# Mutating a minibinder against a bacterial PH domain protein

The starting design is an 85-residue minibinder set against a pleckstrin homology (PH) domain-containing protein from Jatrophihabitans sp. GAS493. All structures and binding outcomes here come from computation, not measurement.

Target sequence: MVCALTLFISISISKRRWSRIPTFVPAGGWGAVCVDARSRYAWRGMLLESSGLRLVTAKGMTVGTLSWRDIAETDVGAVTVANTVVSHVGLILTLKTGRTLQFLFPSPTTMMTYPSGLALRAASEIDRRRGAAIPSDFVWPQE

Starting binder: MRVKFFRNVEKRSKLDYYRLSVYKDGKLYVVAFPLPNSASAEEVAEVLRKYMKEFGVSEETINKVVKILEEAVKKPPHVNLTIEV

This is the structural model for those sequences.
Amino acid sequence: MVCALTLFISISISKRRWSRIPTFVPAGGWGAVCVDARSRYAWRGMLLESSGLRLVTAKGMTVGTLSWRDIAETDVGAVTVANTVVSHVGLILTLKTGRTLQFLFPSPTTMMTYPSGLALRAASEIDRRRGAAIPSDFVWPQE
Amino acid sequence: MRVKFFRNVEKRSKLDYYRLSVYKDGKLYVVAFPLPNSASAEEVAEVLRKYMKEFGVSEETINKVVKILEEAVKKPPHVNLTIEV
Repeated sequence: MVCALTLFISISISKRRWSRIPTFVPAGGWGAVCVDARSRYAWRGMLLESSGLRLVTAKGMTVGTLSWRDIAETDVGAVTVANTVVSHVGLILTLKTGRTLQFLFPSPTTMMTYPSGLALRAASEIDRRRGAAIPSDFVWPQE
Repeated sequence: MRVKFFRNVEKRSKLDYYRLSVYKDGKLYVVAFPLPNSASAEEVAEVLRKYMKEFGVSEETINKVVKILEEAVKKPPHVNLTIEV
């Protein structure tokens, strides 16, 4: 049985490990820690750059890239972790090839919950960079 | 014209989360916004009307689509709809 102390320590370790992701975000960019649901909880940094999306390790080493032109559709909805029955609200990218990529966005506070607001923010930031129109008065709620 | 609508109720939040996207005339228009859990279906519908108007959707089309979305909001807590107009 995991006790409260063990859980607190695990959260603290995860927060420290992934704390560098904001430092890799380019000027005018956006980034977040995410989980690649298709790869059994593979943790990544997601960095949105002018040319596309870059997935990195906790140390900022590139593990994958995707140009904006490769994305046919961006959605938010139920994302099931591979080889499990566990689902959370996440980001779904449909590529022009028809393949899908699916990501979960852990809360930076808990690292164990997946608030839908982060997935919605990621979808909006991706769509903006893909040329979507976003209302001029739109403001993300704090927190 | 294609309209996508997403609604998610989060148990441990005072907010529900919504995403509206409209694809028209070859261009995508997107907004995502929170509303209090206490927001009525009518209040949600008014926010949707506001954004669809800003996206340049005609009042006639807004009336048709928002009626559908307002009814969807009254049902189970999760909504994920696509409407072709």

The binder's first strand lies across the target's Glu73 to Gly77, Val89 and Ser116. Its second reaches the target helix bearing Leu120 and Asp127. Its third forms backbone hydrogen bonds with target Ala133, and its first helix covers target Pro135 and Asp137. Each variant mutates the binder and is compared with the parent, the best design so far.

## 1. Position 27

Q: What does Lys27Gln do in the third strand?

A: It is predicted to be harmless, but no improvement. Lysine only grazes target Gly131 and Ala133, while glutamine hydrogen-bonds to the Gly131 backbone. That bond seems to add little, and the parent stays.

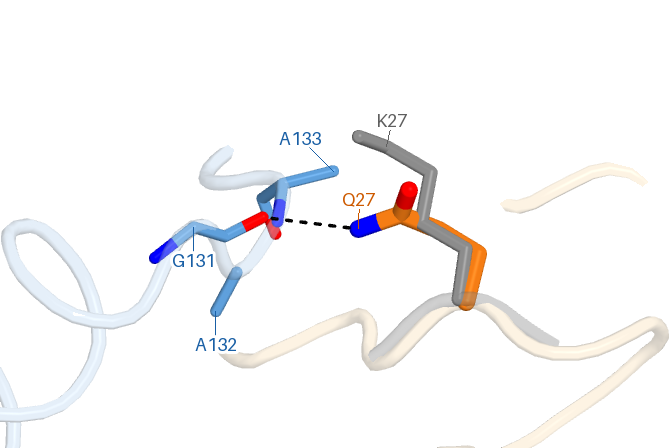
Lys27Gln beside target Gly131, Ala132 and Ala133, with the old side chain gray, the new one orange and target residues blue. These views use one predicted model apiece and draw its polar contacts as dashes; a bond that most other predictions lack is treated as absent in the text.

## 2. Positions 10 and 54

Q: How does Glu10Arg/Glu54Trp fare?

A: The predicted effect is negative. In the first strand, arginine loses the glutamate's hydrogen bonds to target Ser116. In the helix, tryptophan still touches target Pro135 and removes a negative charge near Asp137, but gives up a bond to the Ser136 backbone. Either loss could matter, and neither mutation is kept.

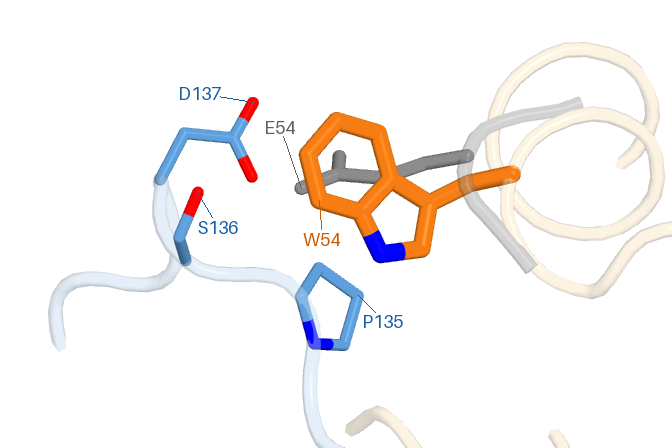
Glu54Trp near target Pro135, Ser136 and Asp137.

## 3. Positions 27 and 51

Q: What follows from Lys27Met/Tyr51Met?

A: A predicted loss, so the parent stands. Position 27 remains marginal, while Met51 in the helix no longer rests on target Pro135. Aromatic rings stack well against proline, which a flexible methionine may fail to reproduce.

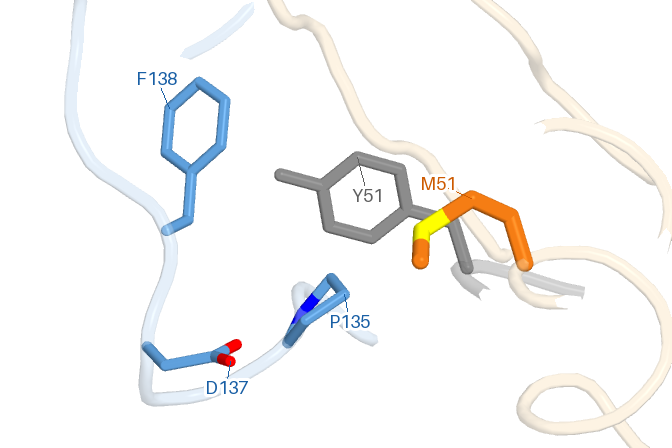
Tyr51Met near target Pro135, Asp137 and Phe138.

## 4. Positions 10 and 50

Q: How does Glu10Asp/Lys50Glu compare?

A: It is expected to be a weaker binder and is dropped. Aspartate keeps the charge but is one carbon shorter, apparently too short to hold target Ser116. Reversing the charge at helix position 50 also removes a salt bridge to target Asp137.

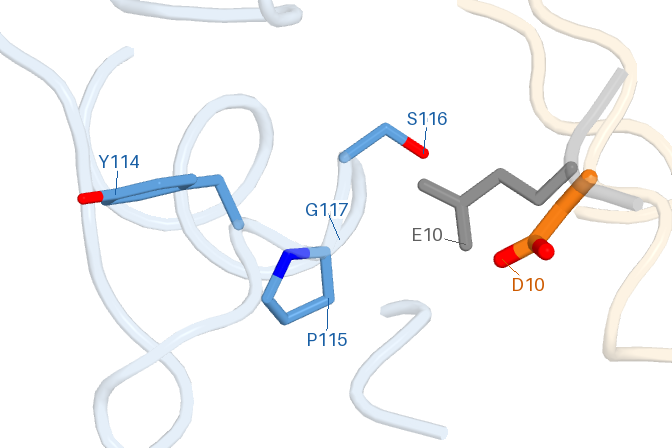
Glu10Asp beside target Tyr114, Pro115, Ser116 and Gly117.

## 5. Positions 6 and 27

Q: What is the effect of Phe6Met/Lys27Met?

A: The pair is predicted to be harmful and is set aside. Phe6, in the first strand, spans target Val76, Gly77, Val89 and Leu120, whereas methionine reaches only Val76 and Leu120. Position 27 stays peripheral, so poorer coverage of this hydrophobic patch is the likelier cause.

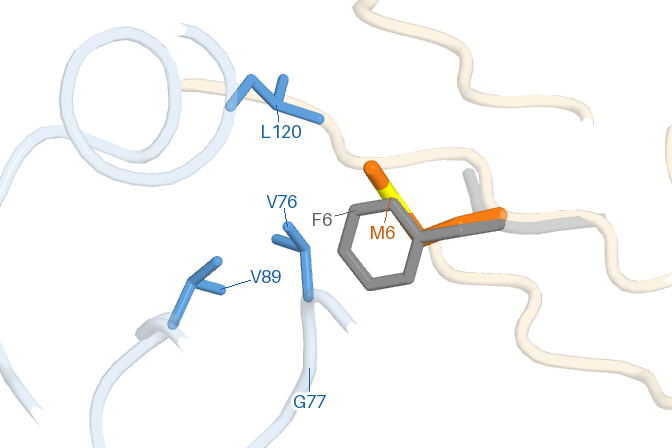
Phe6Met among target Val76, Gly77, Val89 and Leu120.

## 6. Positions 19 and 28

Q: What happens with Arg19Val/Leu28Ala?

A: A large predicted loss rules it out, and the complex cannot be modelled reliably. In the parent's second strand, Arg19 bonds to the target's Thr74 backbone, touches Leu120 and pairs with Asp127. Leu28, in the third, lies against target Asp127 and Ala132. Shrinking both probably hollows out the interface.

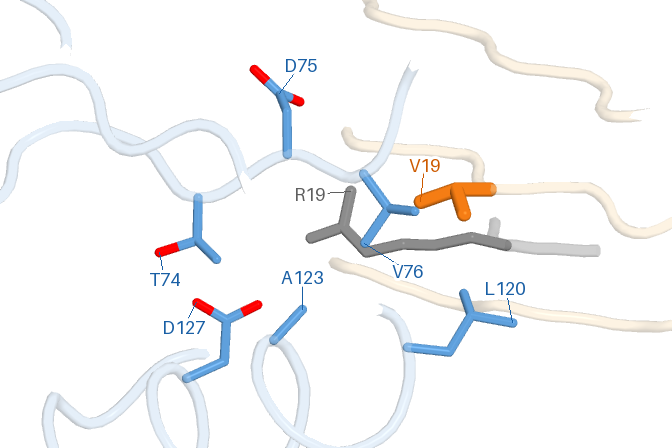
Arg19Val near target Thr74, Val76, Leu120 and Asp127.

## 7. Positions 10 and 55

Q: Where does Glu10Asn/Phe55Tyr leave the design?

A: Binding is expected to weaken, and the parent remains. The shorter, neutral asparagine lets go of target Ser116. Tyr55, in the helix, only brushes target Pro135, perhaps because its added hydroxyl shifts the ring.

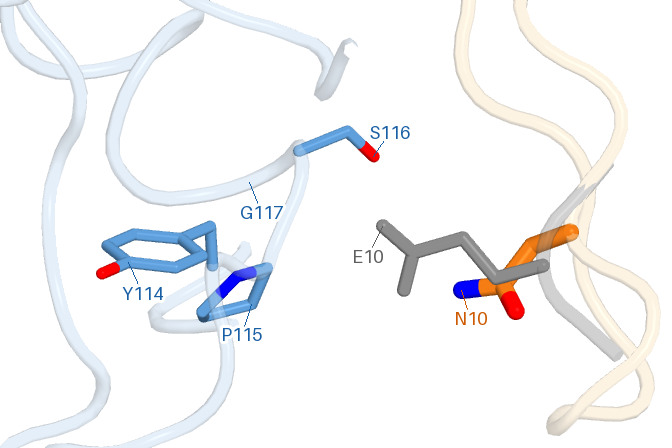
Glu10Asn beside target Tyr114, Pro115, Ser116 and Gly117.

## 8. Positions 6 and 19

Q: What comes of Phe6Tyr/Arg19Glu?

A: The predicted effect is strongly negative, and the variant is discarded. With no dependable binding arrangement, explanations are tentative. Glutamate would face target Asp127 with a like charge where arginine made a salt bridge, and tyrosine would bring a hydroxyl to the hydrophobic patch around target Val76.

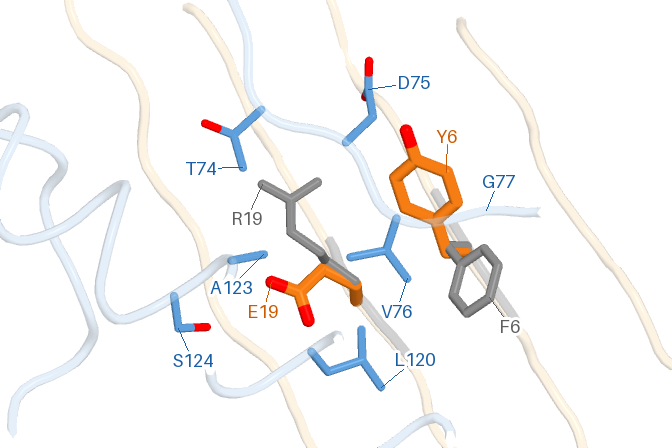
Phe6Tyr/Arg19Glu laid onto the parent's pose, near target Thr74, Asp75, Val76 and Leu120.

## 9. Positions 10 and 30

Q: What does Glu10Lys/Val30Glu do?

A: It is predicted to be very harmful, leaving the binder's placement uncertain, and is not kept. Lysine cannot accept hydrogen bonds from target Ser116 as glutamate can. Val30, in the third strand, sits against target Asp127, which would probably repel a glutamate.

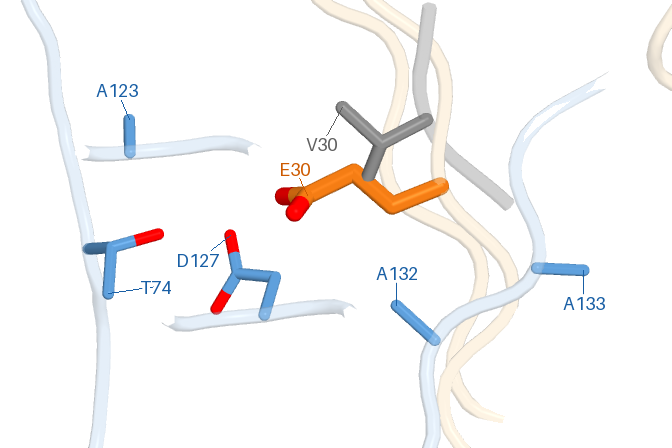
Val30Glu near target Asp127, Ala132 and Ala133.

## 10. Position 13

Q: How does the loop mutation Ser13Thr fare?

A: It is predicted to be helpful and becomes the parent. Serine has no lasting target contact, and threonine merely skims target Glu143. Binder Tyr17 also gains contact with target Ser116, but these small changes do not clearly explain the result.

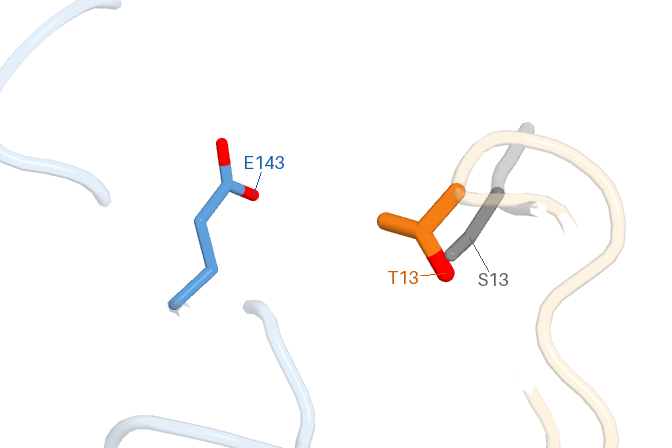
Ser13Thr near target Glu143.

## 11. Positions 19 and 31

Q: What follows from Arg19Tyr/Val31Ala?

A: A much weaker binder is expected, with no trustworthy model of the complex, so the Thr13 parent stays. Tyrosine cannot make the arginine's salt bridge to target Asp127. Alanine trims a third-strand side chain that rests on target Pro135 and Phe138. This pair cannot show which matters more.

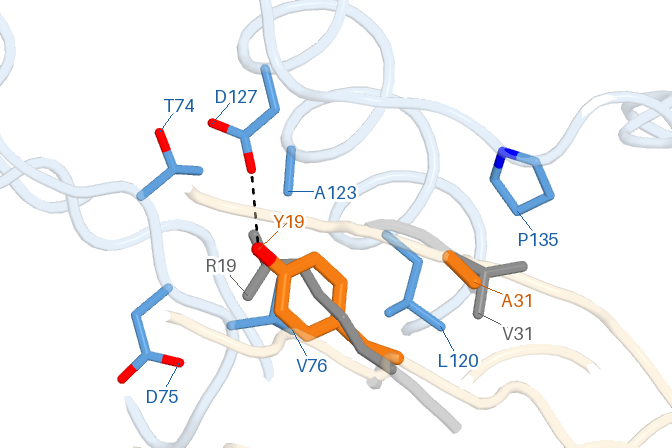
Arg19Tyr/Val31Ala near target Thr74, Leu120, Asp127 and Pro135.

## 12. Positions 28 and 54

Q: What is the effect of Leu28Lys/Glu54Lys?

A: A predicted gain, and both mutations carry forward. Lys28 retains the leucine's contact with target Ala132 and backbone bond to Ala133. It adds salt bridges to target Glu73 and Asp127 and a bond to the Thr74 backbone, despite the nearby positive Arg130. Lys54 replaces a like-charge encounter with target Asp137 by a salt bridge. Both plausibly suit this acidic surface, though their shares are unknown.

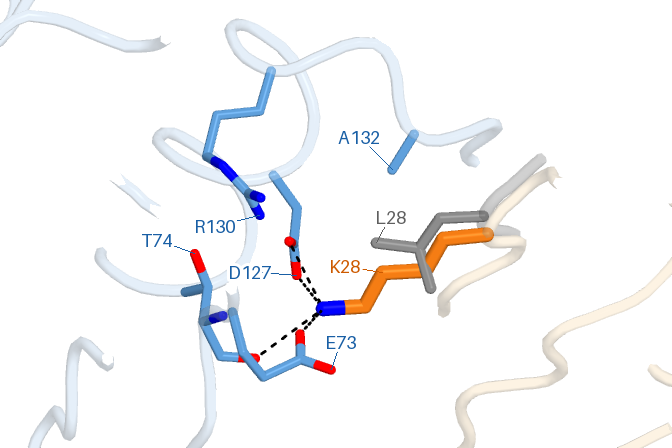
Leu28Lys among target Glu73, Thr74, Asp127, Arg130 and Ala132.

## 13. Positions 19 and 34

Q: How does Arg19Tyr/Pro34Ser compare?

A: It is expected to be a stronger binder and becomes the parent. Tyr19 gives up the arginine's salt bridges but lies against target Val76, Leu120, Ala123 and Ser124. It hydrogen-bonds to Asp127 and the backbones of Ala123 and Ser124. Ser34, in the third strand, has less contact with target Pro141 than proline did.

Unlike variant 11, this design retains Val31 and has Lys28 pairing with target Asp127. Either difference might let tyrosine work here, and Ser34 may also contribute.

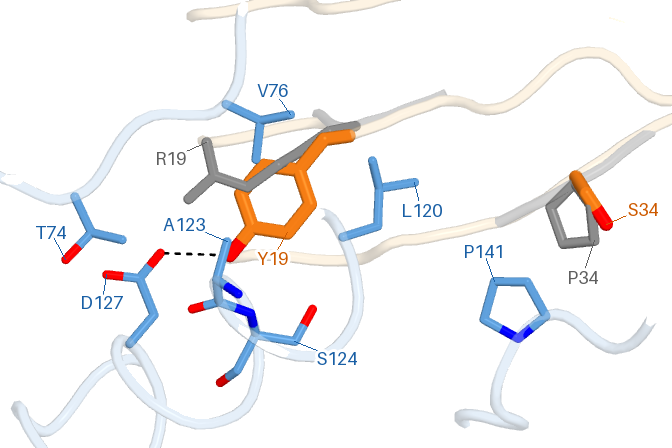
Arg19Tyr/Pro34Ser near target Val76, Leu120, Ala123, Ser124, Asp127 and Pro141.

## 14. Positions 18 and 23

Q: What happens with Tyr18Arg/Tyr23Phe in the second strand?

A: The predicted loss is large, and the parent holds. Position 18 hardly meets target Leu120 either way. Phe23 lacks the hydroxyl that bonded to target Glu73 and loses that contact entirely. Binder Phe6 also leaves target Leu120, and Tyr19 loses its bonds to the target backbone, suggesting a wider shift.

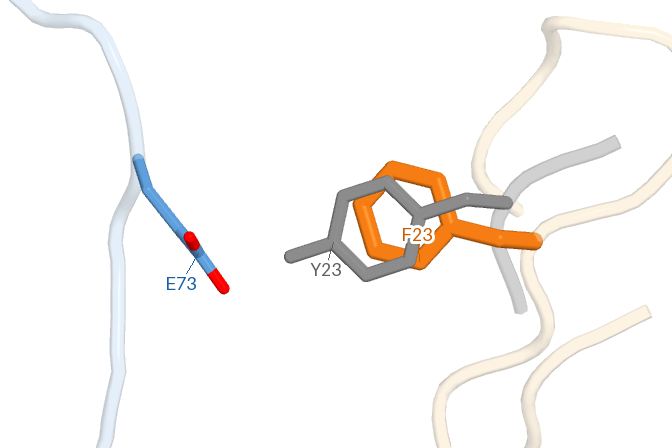
Tyr23Phe near target Glu73.

## 15. Positions 10 and 15

Q: What comes of Glu10Asn/Leu15Met?

A: It is predicted to be very harmful and is dropped. Asparagine again fails to hold target Ser116, and second-strand Met15 loses the leucine's faint contact with target Gln142 and Glu143. Binder Phe6 also slips off target Leu120. The Ser116 bonds look important, although position 10 is never mutated alone.

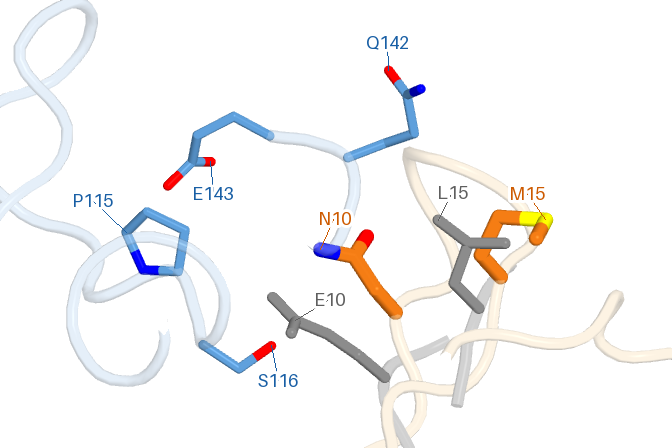
Glu10Asn/Leu15Met near target Pro115, Ser116, Gln142 and Glu143.

## 16. Position 28

Q: What does Lys28His do?

A: The predicted effect is sharply negative, so lysine stays. Histidine still touches target Asp127 and Ala132 and bonds through its backbone to Ala133. However, both salt bridges and the bond to target Thr74 disappear, and binder Tyr19 loses its bonds to the target backbone. This single mutation suggests that the lysine's reach and charge matter.

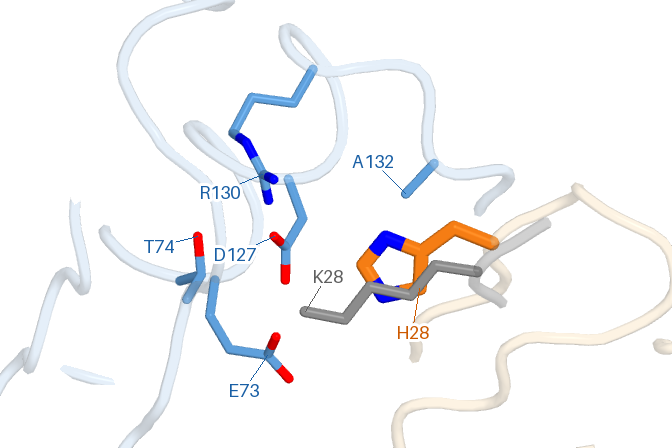
Lys28His among target Glu73, Thr74, Asp127, Arg130 and Ala132.

## 17. Positions 28 and 30

Q: How does Lys28Val/Val30Phe fare?

A: It is expected to bind far more weakly and is not adopted. Val28 forfeits the salt bridges to target Glu73 and Asp127. Phe30 extends to target Ser124 and Arg128 but loses the backbone bond to Ala133, perhaps because its bulk disturbs the strand pairing.

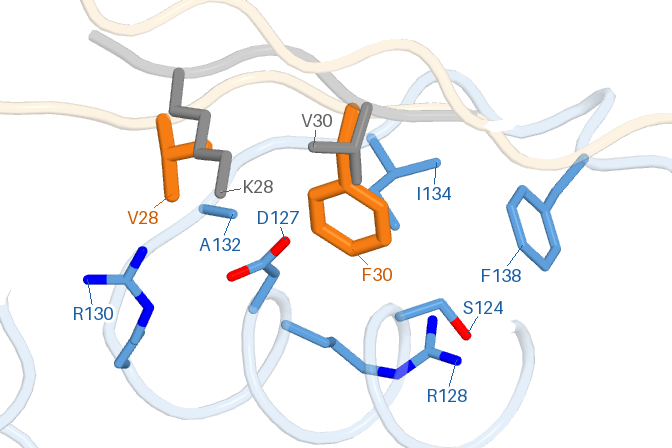
Lys28Val/Val30Phe near target Ser124, Asp127, Arg128, Ala132 and Ile134.

## The resulting design

Variant 13 is the best overall, carrying Ser13Thr/Arg19Tyr/Leu28Lys/Pro34Ser/Glu54Lys. It is predicted to bind much better than the start, with a confidently modelled interface.

Final binder: MRVKFFRNVEKRTKLDYYYLSVYKDGKKYVVAFSLPNSASAEEVAEVLRKYMKKFGVSEETINKVVKILEEAVKKPPHVNLTIEV

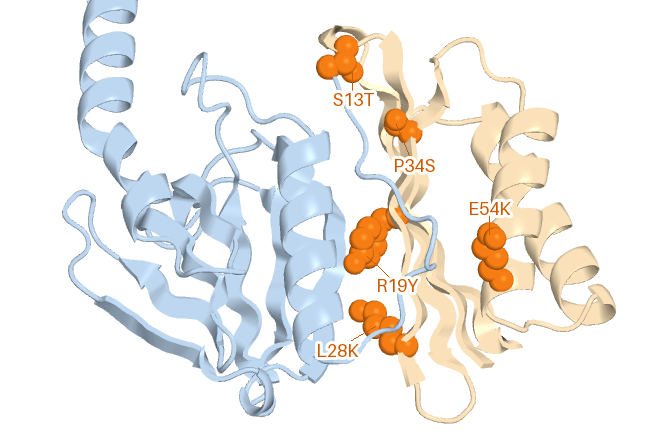
The final complex, with the target pale blue, the binder pale orange and side chains that differ from the start as orange spheres.

## What this target wants

The predictions favor positive side chains opposite the target's acids. Binder Lys28, between target Glu73 and Asp127, has the clearest support. Lys54 pairs with target Asp137, while Arg2 and Lys4 meet target Glu73 and Asp75.

They also favor aromatic cover over the target's Val76 and Leu120 region, supplied by binder Phe6, Tyr17 and, alongside Lys28 and Val31, Tyr19. Binder Glu10 reaches target Ser116, and the Tyr23 hydroxyl holds target Glu73. The backbones of binder positions 28 and 30 pair with target Ala133, with a compact valine at 30. Binder Val31, Tyr51 and Phe55 surround target Pro135. Threonine is favored at binder position 13, for unclear reasons.

The predictions disfavor replacing Lys28 or Glu10, placing acids opposite target Asp127 or Asp137, adding bulk at position 30, and trimming the hydrophobic contacts. Most of these cautions come from paired mutations, so they are less certain for any one position.